The target was acyloxyacyl hydrolase from Marinobacter, possibly a single domain of it.

Target sequence: MKTLLRTSRQGLLVIGLGLIGAGAASGETLSLSGSYLPSEVVGGRLSYRSNPLPVVLPVGLGTPTLFLEFSLNSWVEYGRDDEAVTSLAVSPVLQWPLFADHASLFLEAGIGLAMIDFVQIGGRDLSSHFQFEDRIGLSWAYSGNQKSSLNFNIFHYSNAGLKQPNQGLNLLVLGWSYRL

Starting nanobody (VHH) sequence, numbered sequentially: QVQLVESGGGSVQAGGSLRLSCAASGSISSIYIMGWFRQAPGKEREGVAALNTVNGGTYYADSVKGRFTVSLDNAKNTVYLQMNSLKPEDTALYYCAATDNYYIPLGKPKDYEYWGQGTQVTVSA

Predicted starting complex, target first:
């Protein structure tokens, strides 16, 4: 593995952490997650979620809260640690409380955009450096002050058929979030 | 610095209606939940209703569901509590409260950082 590749990946992580720290954010959310495709892919995800965006959504969606989430991901195929795939993404995320009287459990869904540096991972050819990042899952704000959450999401990456092949990548993403 | 000013309290006979107002001012752009609490003599302060200012979601205590309605006027930065079919048990000092915690529904008094001075509601039998 070339020194430049390793330096570039470490530089991306440091820049990402530095930007979050330099923001001196209040109310935004920082998340750390593991990404899994059993027996094929393992990875990590660092993400930063905005405060709620003040937008009016169609009535048919109910009353979810909209966030903008930025993420840095790194994925490796099992047994090939020197072939990591790095992803940067920006995704709108909707949260619906599952219970109106006890809003500690939320349904999450989102469709966003991602850029990847390699297009092959886990025996899949994603073909495009540009991908859609879709998710659906649950979030549990478990702490008494509701600043800490556990998250369980299924993520789907695909180019939506804009380039062939479009084999897609599905990842189970388990994470922890803290509201700053 | 958020300031909350309640108004609209008063005396009414059982079965009557009142509308409380809570005008918010100051650094309100980060206020995501506004709530109404009440405290009757000799009792703990309890949640009545709350509104999520971003998505419009509303939350109510079981004792007031169907009788009370919370609403928001964004142009005036004012939250209203419409209280219908009032009962003597609704007699209390009613407080407006606000928080930047967007995860709470109705919540507890300790979840709210900003409070108004309260407005008295008295319901006679």
């Amino acid at each position: 593995m070339k020194t430049l590749l390793r330096t570039s990946r470490q530089g991306l992580l440091v820049i990402g952490l530095g930007l979050i720290g330099a923001g001196a954010a209040s109310g935004e959310t920082l998340s750390l997650s593991g990404s899994y495709l059993p027996s094929e892919v393992v990875g990590g995800r660092l993400s930063y979620r905005s405060n709620p965006l003040p937008v009016v959504l169609p009535v048919g969606l109910g009353t979810p809260t909209l966030f903008l989430e930025f993420s840095l991901n790194s994925w490796v195929e099992y047994g090939r640690d020197d072939e990591a795939v790095t992803s940067l993404a920006v995704s709108p995320v909707l949260q619906w409380p599952l219970f109106a009287d006890h809003a500690s459990l939320f349904l999450e869904a989102g469709i966003g955009l991602a850029m990847i540096d390699f297009v092959q991972i886990g025996g899949r050819d994603l073909s495009s450096h540009f991908q859609f990042e879709d998710r659906i899952g649950l979030s549990w704000a478990y702490s008494g002050n509701q600043k800490s959450s556990l998250n369980f999401n299924i993520f789907h990456y695909s180019n939506a058929g804009l380039k062939q092949p479009n084999q897609g990548l599905n990842l189970l993403v388990l994470g922890w979030s803290y509201r700053l | 610095q958020v300031q909350l000013v309640e108004s609209g309290g008063g005396s009414v006979q059982a079965g009557g209606s009142l509308r409380l107002s809570c005008a918010a001012s100051g650094s309100i752009s980060s206020i995501y939940i506004m709530g109404w609490f009440r405290q009757a003599p000799g009792k703990e302060r309890e949640g009545v209703a709350a509104l999520n200012t971003v998505n419009g979601g509303t939350y109510y205590a079981d004792s007031v569901k169907g009788r009370f309605t919370v609403s928001l006027d964004n142009a005036k930065n004012t939250v209203y509590l419409q209280m219908n079919s009032l009962k003597p048990e609704d007699t209390a000092l009613y407080y407006c409260a606000a928080t930047d915690n967007y995860y709470i529904p109705l919540g507890k008094p300790k979840d709210y950082e900003y409070w108004g001075q309260g407005t008295q509601v008295t319901v006679s039998a």

All structures and binding changes described here were predicted computationally, and none was measured in the laboratory.

The first variant carried Y102I in CDR3, where the binder's Tyr102 lay against the target's Pro52, Phe67 and Arg179. According to the model, the mutation decreased binding. The variant could not be placed reliably on the target, and the starting sequence remained the working design. Isoleucine is hydrophobic but short and branched, and probably could not replace a flat ring spanning three target residues.

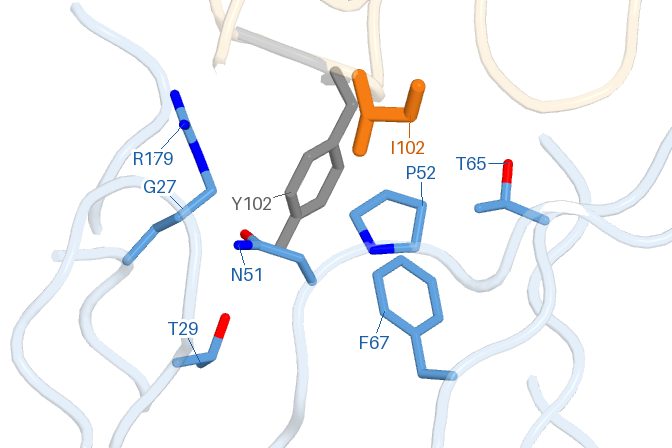
Y102I near the target's Pro52, Phe67 and Arg179, with the old side chain in gray, the new one in orange and target residues in blue. Here and below, any dashes link polar atoms that lie close in one sampled model; the text goes by what most predictions agree on, which may be fewer bonds.

The next variant combined G57A in CDR2 with Y103L in CDR3. Gly57 had grazed the target's Thr63, while Tyr103 had rested on its Phe106, Ala141 and Gln146. Predicted affinity improved greatly, and both mutations entered the working design. Ala57 now packed against Thr63, and Leu103 kept Phe106 and Gln146 but gave up Ala141. The added methyl group and the smaller aliphatic side chain may each have improved the fit, but this variant could not separate their effects.

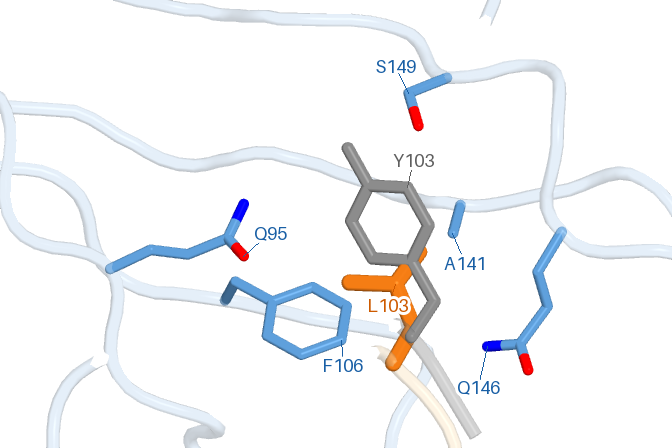
Y103L beside the target's Phe106, Ala141 and Gln146.

I104V shortened a CDR3 residue that only brushed the target's Gln146. With this mutation, the binder was expected to underperform the working design, and it was set aside. Val104 lightly touched the target's Ala103 and Gln146. In CDR2, Val54 gained contact with the target's Pro54, while Asn55 stopped packing against its Thr63. These shifts suggested a small repositioning of the binder but did not clearly explain the loss.

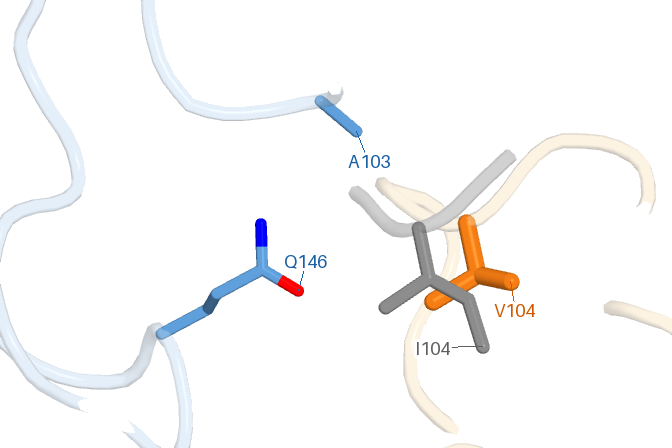
I104V beside the target's Ala103 and Gln146.

Y102N and P105E were introduced together in CDR3. Tyr102 had covered the target's Pro52, Phe67 and Arg179, and Pro105 had sat against its Ala103. The pair was predicted to impair binding severely and was discarded. No dependable complex emerged. Removing the aromatic ring and placing a charge beside a small nonpolar residue were both plausible causes, and neither could be singled out.

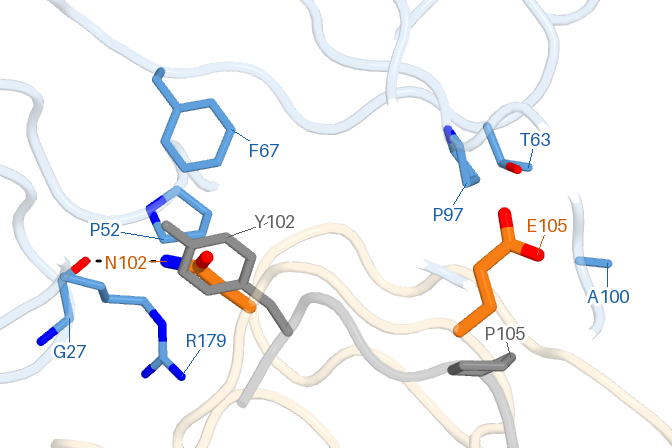
Y102N and P105E, with the target's Pro52, Phe67, Pro97, Ala100 and Arg179.

N101E replaced a CDR3 asparagine that hydrogen-bonded to the target's Gln146. The model indicated a large decrease in binding, so Asn101 stayed. The variant had no well-defined position on the target. Glutamate is longer, is charged and lacks the amide's hydrogen-bond donor, any of which might have disrupted the pairing with Gln146.

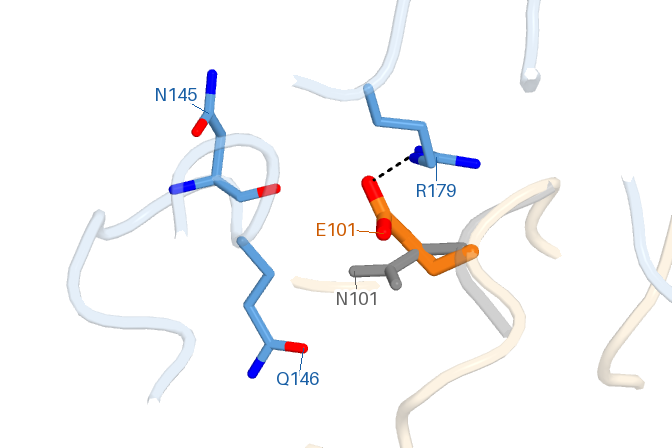
N101E near the target's Asn145, Gln146 and Arg179.

In CDR1, Y32M changed a tyrosine that lay against Asn51 and Pro52 in a target loop. Computed affinity worsened sharply, and the mutation was rejected. Again the binding arrangement was uncertain. Aromatic rings often stack favorably on proline, and a flexible methionine probably offered a poor substitute for that flat surface.

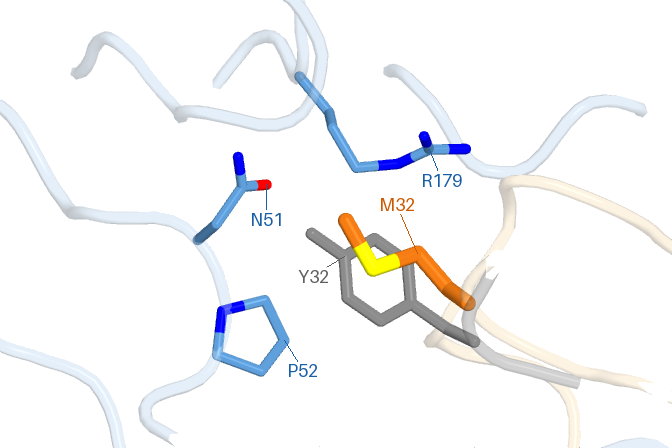
Y32M near the target's Asn51 and Pro52.

L103Y restored the original tyrosine while retaining Ala57, replacing a leucine that touched the target's Phe106 and Gln146. This binder was expected to fall short of the working design, so Leu103 was kept. Tyr103 held both contacts and regained the target's Ala141, showing that wider contact need not mean a better fit. The reversion indicated that leucine had contributed to the earlier gain, perhaps because this patch accommodated it more easily than a bulky, rigid ring.

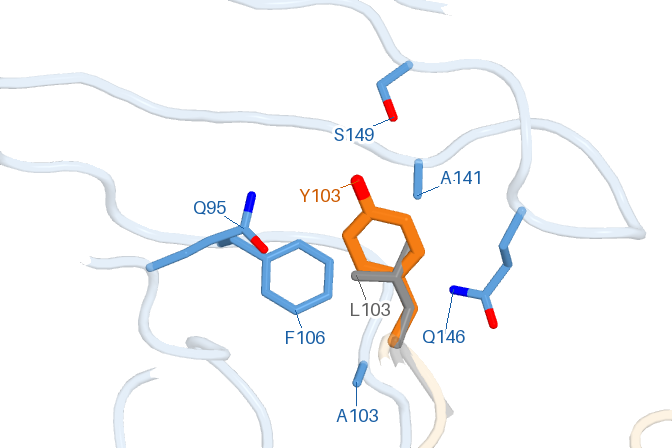
L103Y beside the target's Phe106, Ala141 and Gln146.

P105V altered the CDR3 proline that rested on the target's Ala103. The mutation probably improved binding, judging by the prediction, and it joined the working design. Val105 touched both Ala100 and Ala103 of the target. The binder's Asn101 gained a hydrogen bond and packing with the target's Arg179, while the backbone of Asp100 lost its bond to that arginine. Tyr102 also formed a hydrogen bond to the backbone of the target's Gly27. Valine likely suited the two small nonpolar residues, and removing proline's backbone constraint may have let CDR3 settle differently.

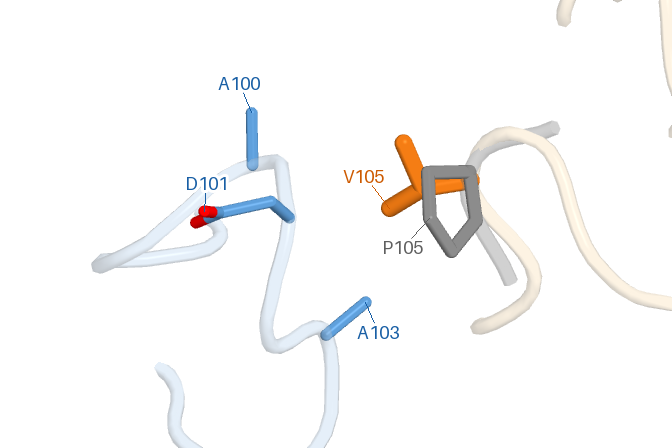
P105V beside the target's Ala100, Asp101 and Ala103.

Y32F removed only the hydroxyl from the CDR1 ring that contacted the target's Asn51 and Pro52. According to the model, binding decreased, and Tyr32 was retained. Phe32 touched the same two residues, so the contacts did not account for the difference. The milder loss than with methionine, although on a different background, suggested that the ring supplied much of what this position needed and the hydroxyl added something further.

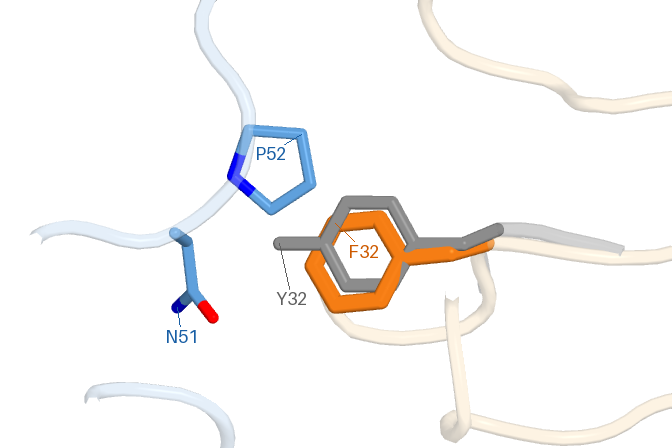
Y32F against the target's Asn51 and Pro52.

L103V shortened the side chain facing the target's Phe106 and Gln146. Predicted affinity fell substantially, and the working design was unchanged. Val103 still reached both residues, but its neighbors rearranged. The binder's Asn101 lost its hydrogen bond to Gln146 and its packing against Arg179, and bonded to the backbone of the target's Asn145. Asp100 recovered its backbone bond to Arg179, and Ile104 pressed against Gln146. The shorter valine may have drawn CDR3 into a less favorable position, which suggested that leucine was a useful intermediate size between valine and tyrosine.

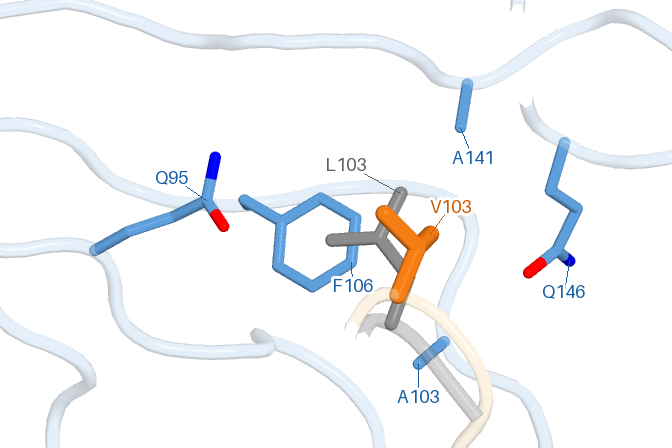
L103V beside the target's Phe106, Ala141 and Gln146.

Y32D and L103F were then paired, changing the binder's contacts with the target's Asn51 and Pro52 and with its Phe106 and Gln146, respectively. With both included, the binder was expected to fare far worse than the working design, and neither was kept. The model found no convincing placement. The result was consistent with a need for a ring at position 32 and a preference against one at 103, but it isolated neither effect.

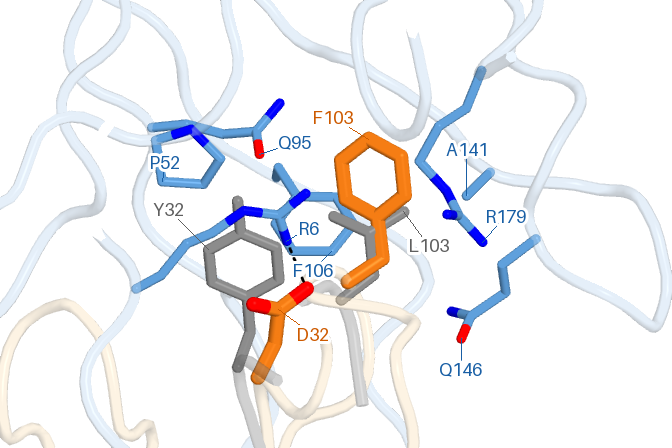
Y32D and L103F, with the target's Pro52, Phe106, Gln146 and Arg179.

Y102D replaced a tyrosine that by now contacted the target's Gly27, Pro52, Phe67 and Arg179, and hydrogen-bonded to Thr29 and the Gly27 backbone. The mutation was predicted to impair binding greatly and was dropped. No reliable complex was obtained. Although aspartate could in principle pair with Arg179, it probably lacked both the surface to cover Pro52 and Phe67 and the reach to keep the hydrogen bonds.

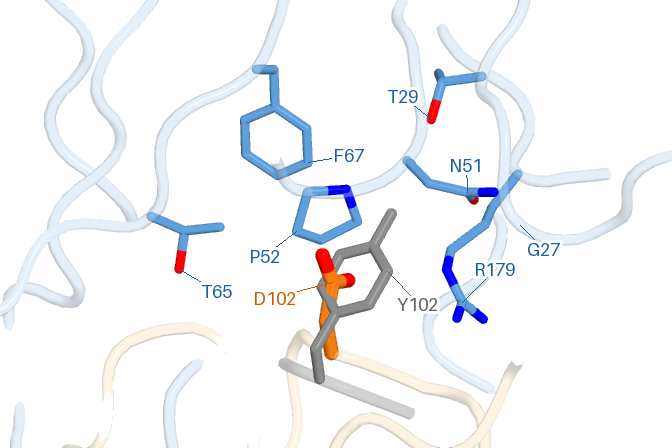
Y102D near the target's Gly27, Thr29, Pro52, Phe67 and Arg179.

N101E was tested again with Val105 present, where Asn101 hydrogen-bonded to the target's Gln146 and Arg179 and also packed against the latter. The model showed a large decrease in binding, and asparagine was retained. Glu101 lay against Gln146 but made neither hydrogen bond, and no salt bridge to Arg179 appeared. The binder's Leu103 shifted from Gln146 to the target's Ala141, Tyr59 met the target's Pro97, and Asp100 regained its backbone bond to Arg179. Both tests suggested that a short, neutral amide suited this site better than a longer acid.

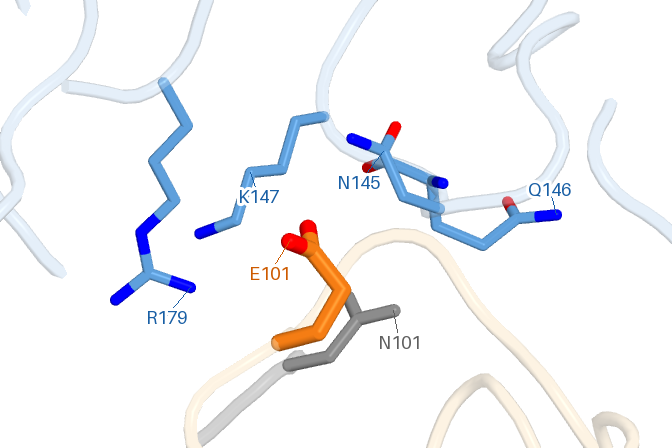
N101E near the target's Asn145, Gln146 and Arg179.

I104V was also revisited alongside Val105, with Ile104 still making only marginal contact with the target's Gln146. Computed affinity improved, and the mutation was carried forward. Val104 touched Gln146 just as lightly, so the contacts offered no explanation. Because the same mutation had been unfavorable next to Pro105, its effect probably depended on the shape of the CDR3 loop.

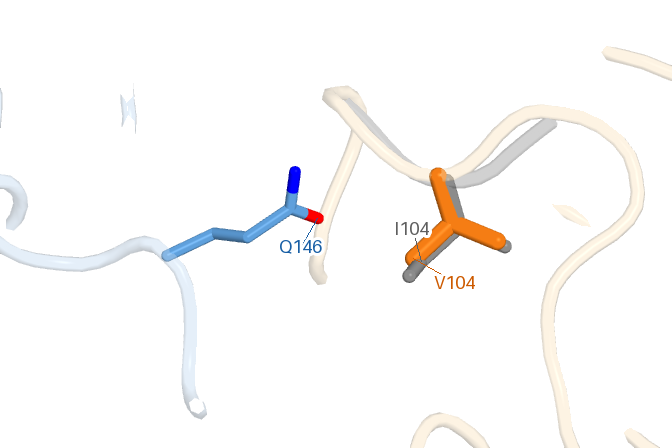
I104V beside the target's Gln146.

Y32W and N101Y enlarged two binder residues at once. Tyr32 had rested on the target's Asn51 and Pro52, and Asn101 had bridged its Gln146 and Arg179 through hydrogen bonds. This binder was expected to trail the working design by a wide margin and was discarded. Its placement was unresolved. Crowding by tryptophan or loss of the asparagine's bonds could have been responsible, and their shares were unknown.

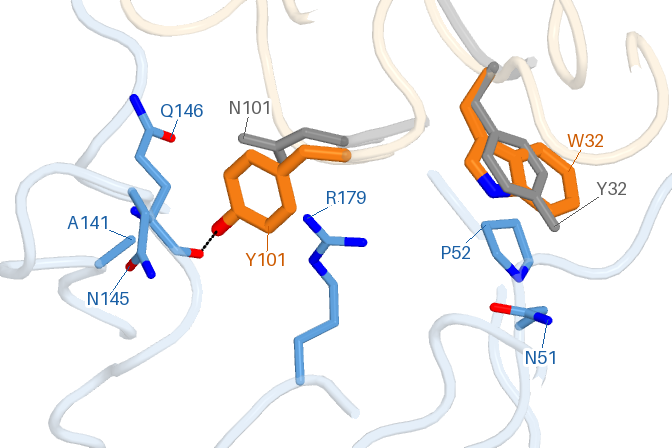
Y32W and N101Y, with the target's Asn51, Pro52, Gln146 and Arg179.

D100T changed a CDR3 aspartate that only skimmed the target's Ser26 and Arg179. The mutation probably made little difference to predicted binding, and Asp100 was left in place. Thr100 had no consistent contact with the target, suggesting that the negative charge had contributed little despite the nearby arginine.

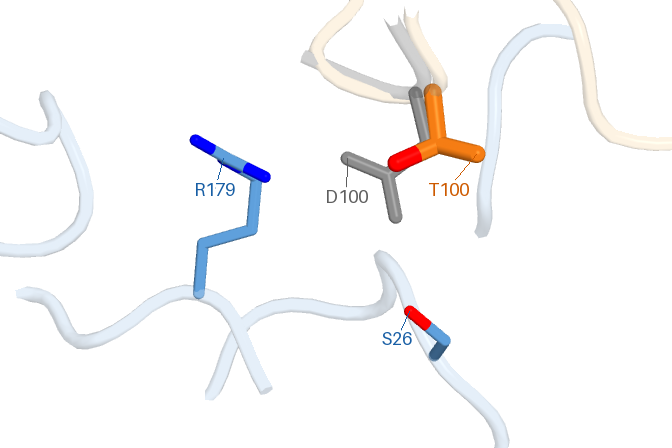
D100T near the target's Ser26 and Arg179.

The best design overall carried G57A, Y103L, I104V and P105V. It was predicted to bind far better than the starting nanobody, with a confidently modelled interface.

Final sequence: QVQLVESGGGSVQAGGSLRLSCAASGSISSIYIMGWFRQAPGKEREGVAALNTVNGATYYADSVKGRFTVSLDNAKNTVYLQMNSLKPEDTALYYCAATDNYLVVLGKPKDYEYWGQGTQVTVSA

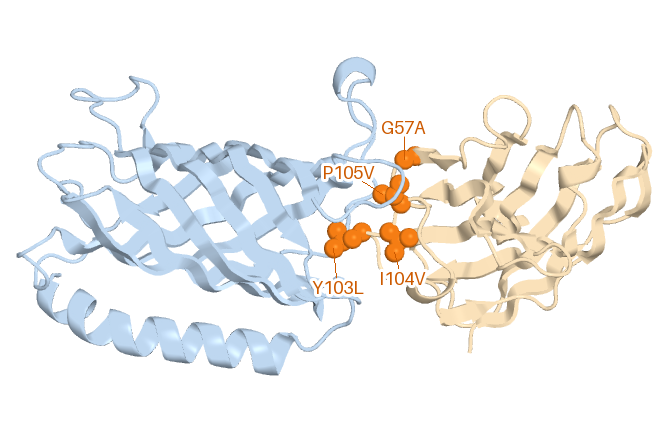
The final complex, with the target in pale blue, the binder in pale orange and the side chains that differ from the start as orange spheres.

Taken together, the predictions favored an interface led by CDR3. They favored tyrosine at binder position 102, covering the target's Pro52, Phe67 and Arg179 and hydrogen-bonding to Gly27 and Thr29, and asparagine at 101, linking Gln146 and Arg179. Leucine was preferred at 103, against the target's Phe106, and valine at 105, against its Pro97, Ala100 and Ala103. Valine at 104 was favored only once Val105 was present, while position 100 tolerated threonine.

Outside CDR3, the predictions favored tyrosine at 32, against the target's Asn51 and Pro52. CDR2 added Val54 against the target's Pro52 and Pro54, Tyr59 against its Ala100, Asn55 hydrogen-bonding to Thr65 and the backbone of Thr63 and Pro64, and Ala57 against Thr63, although none of these was tested alone. The predictions argued against removing the ring at 32 or 102, exchanging Leu103 for valine or tyrosine, and placing an acidic side chain at 101 or 102 on the strength of the nearby Arg179.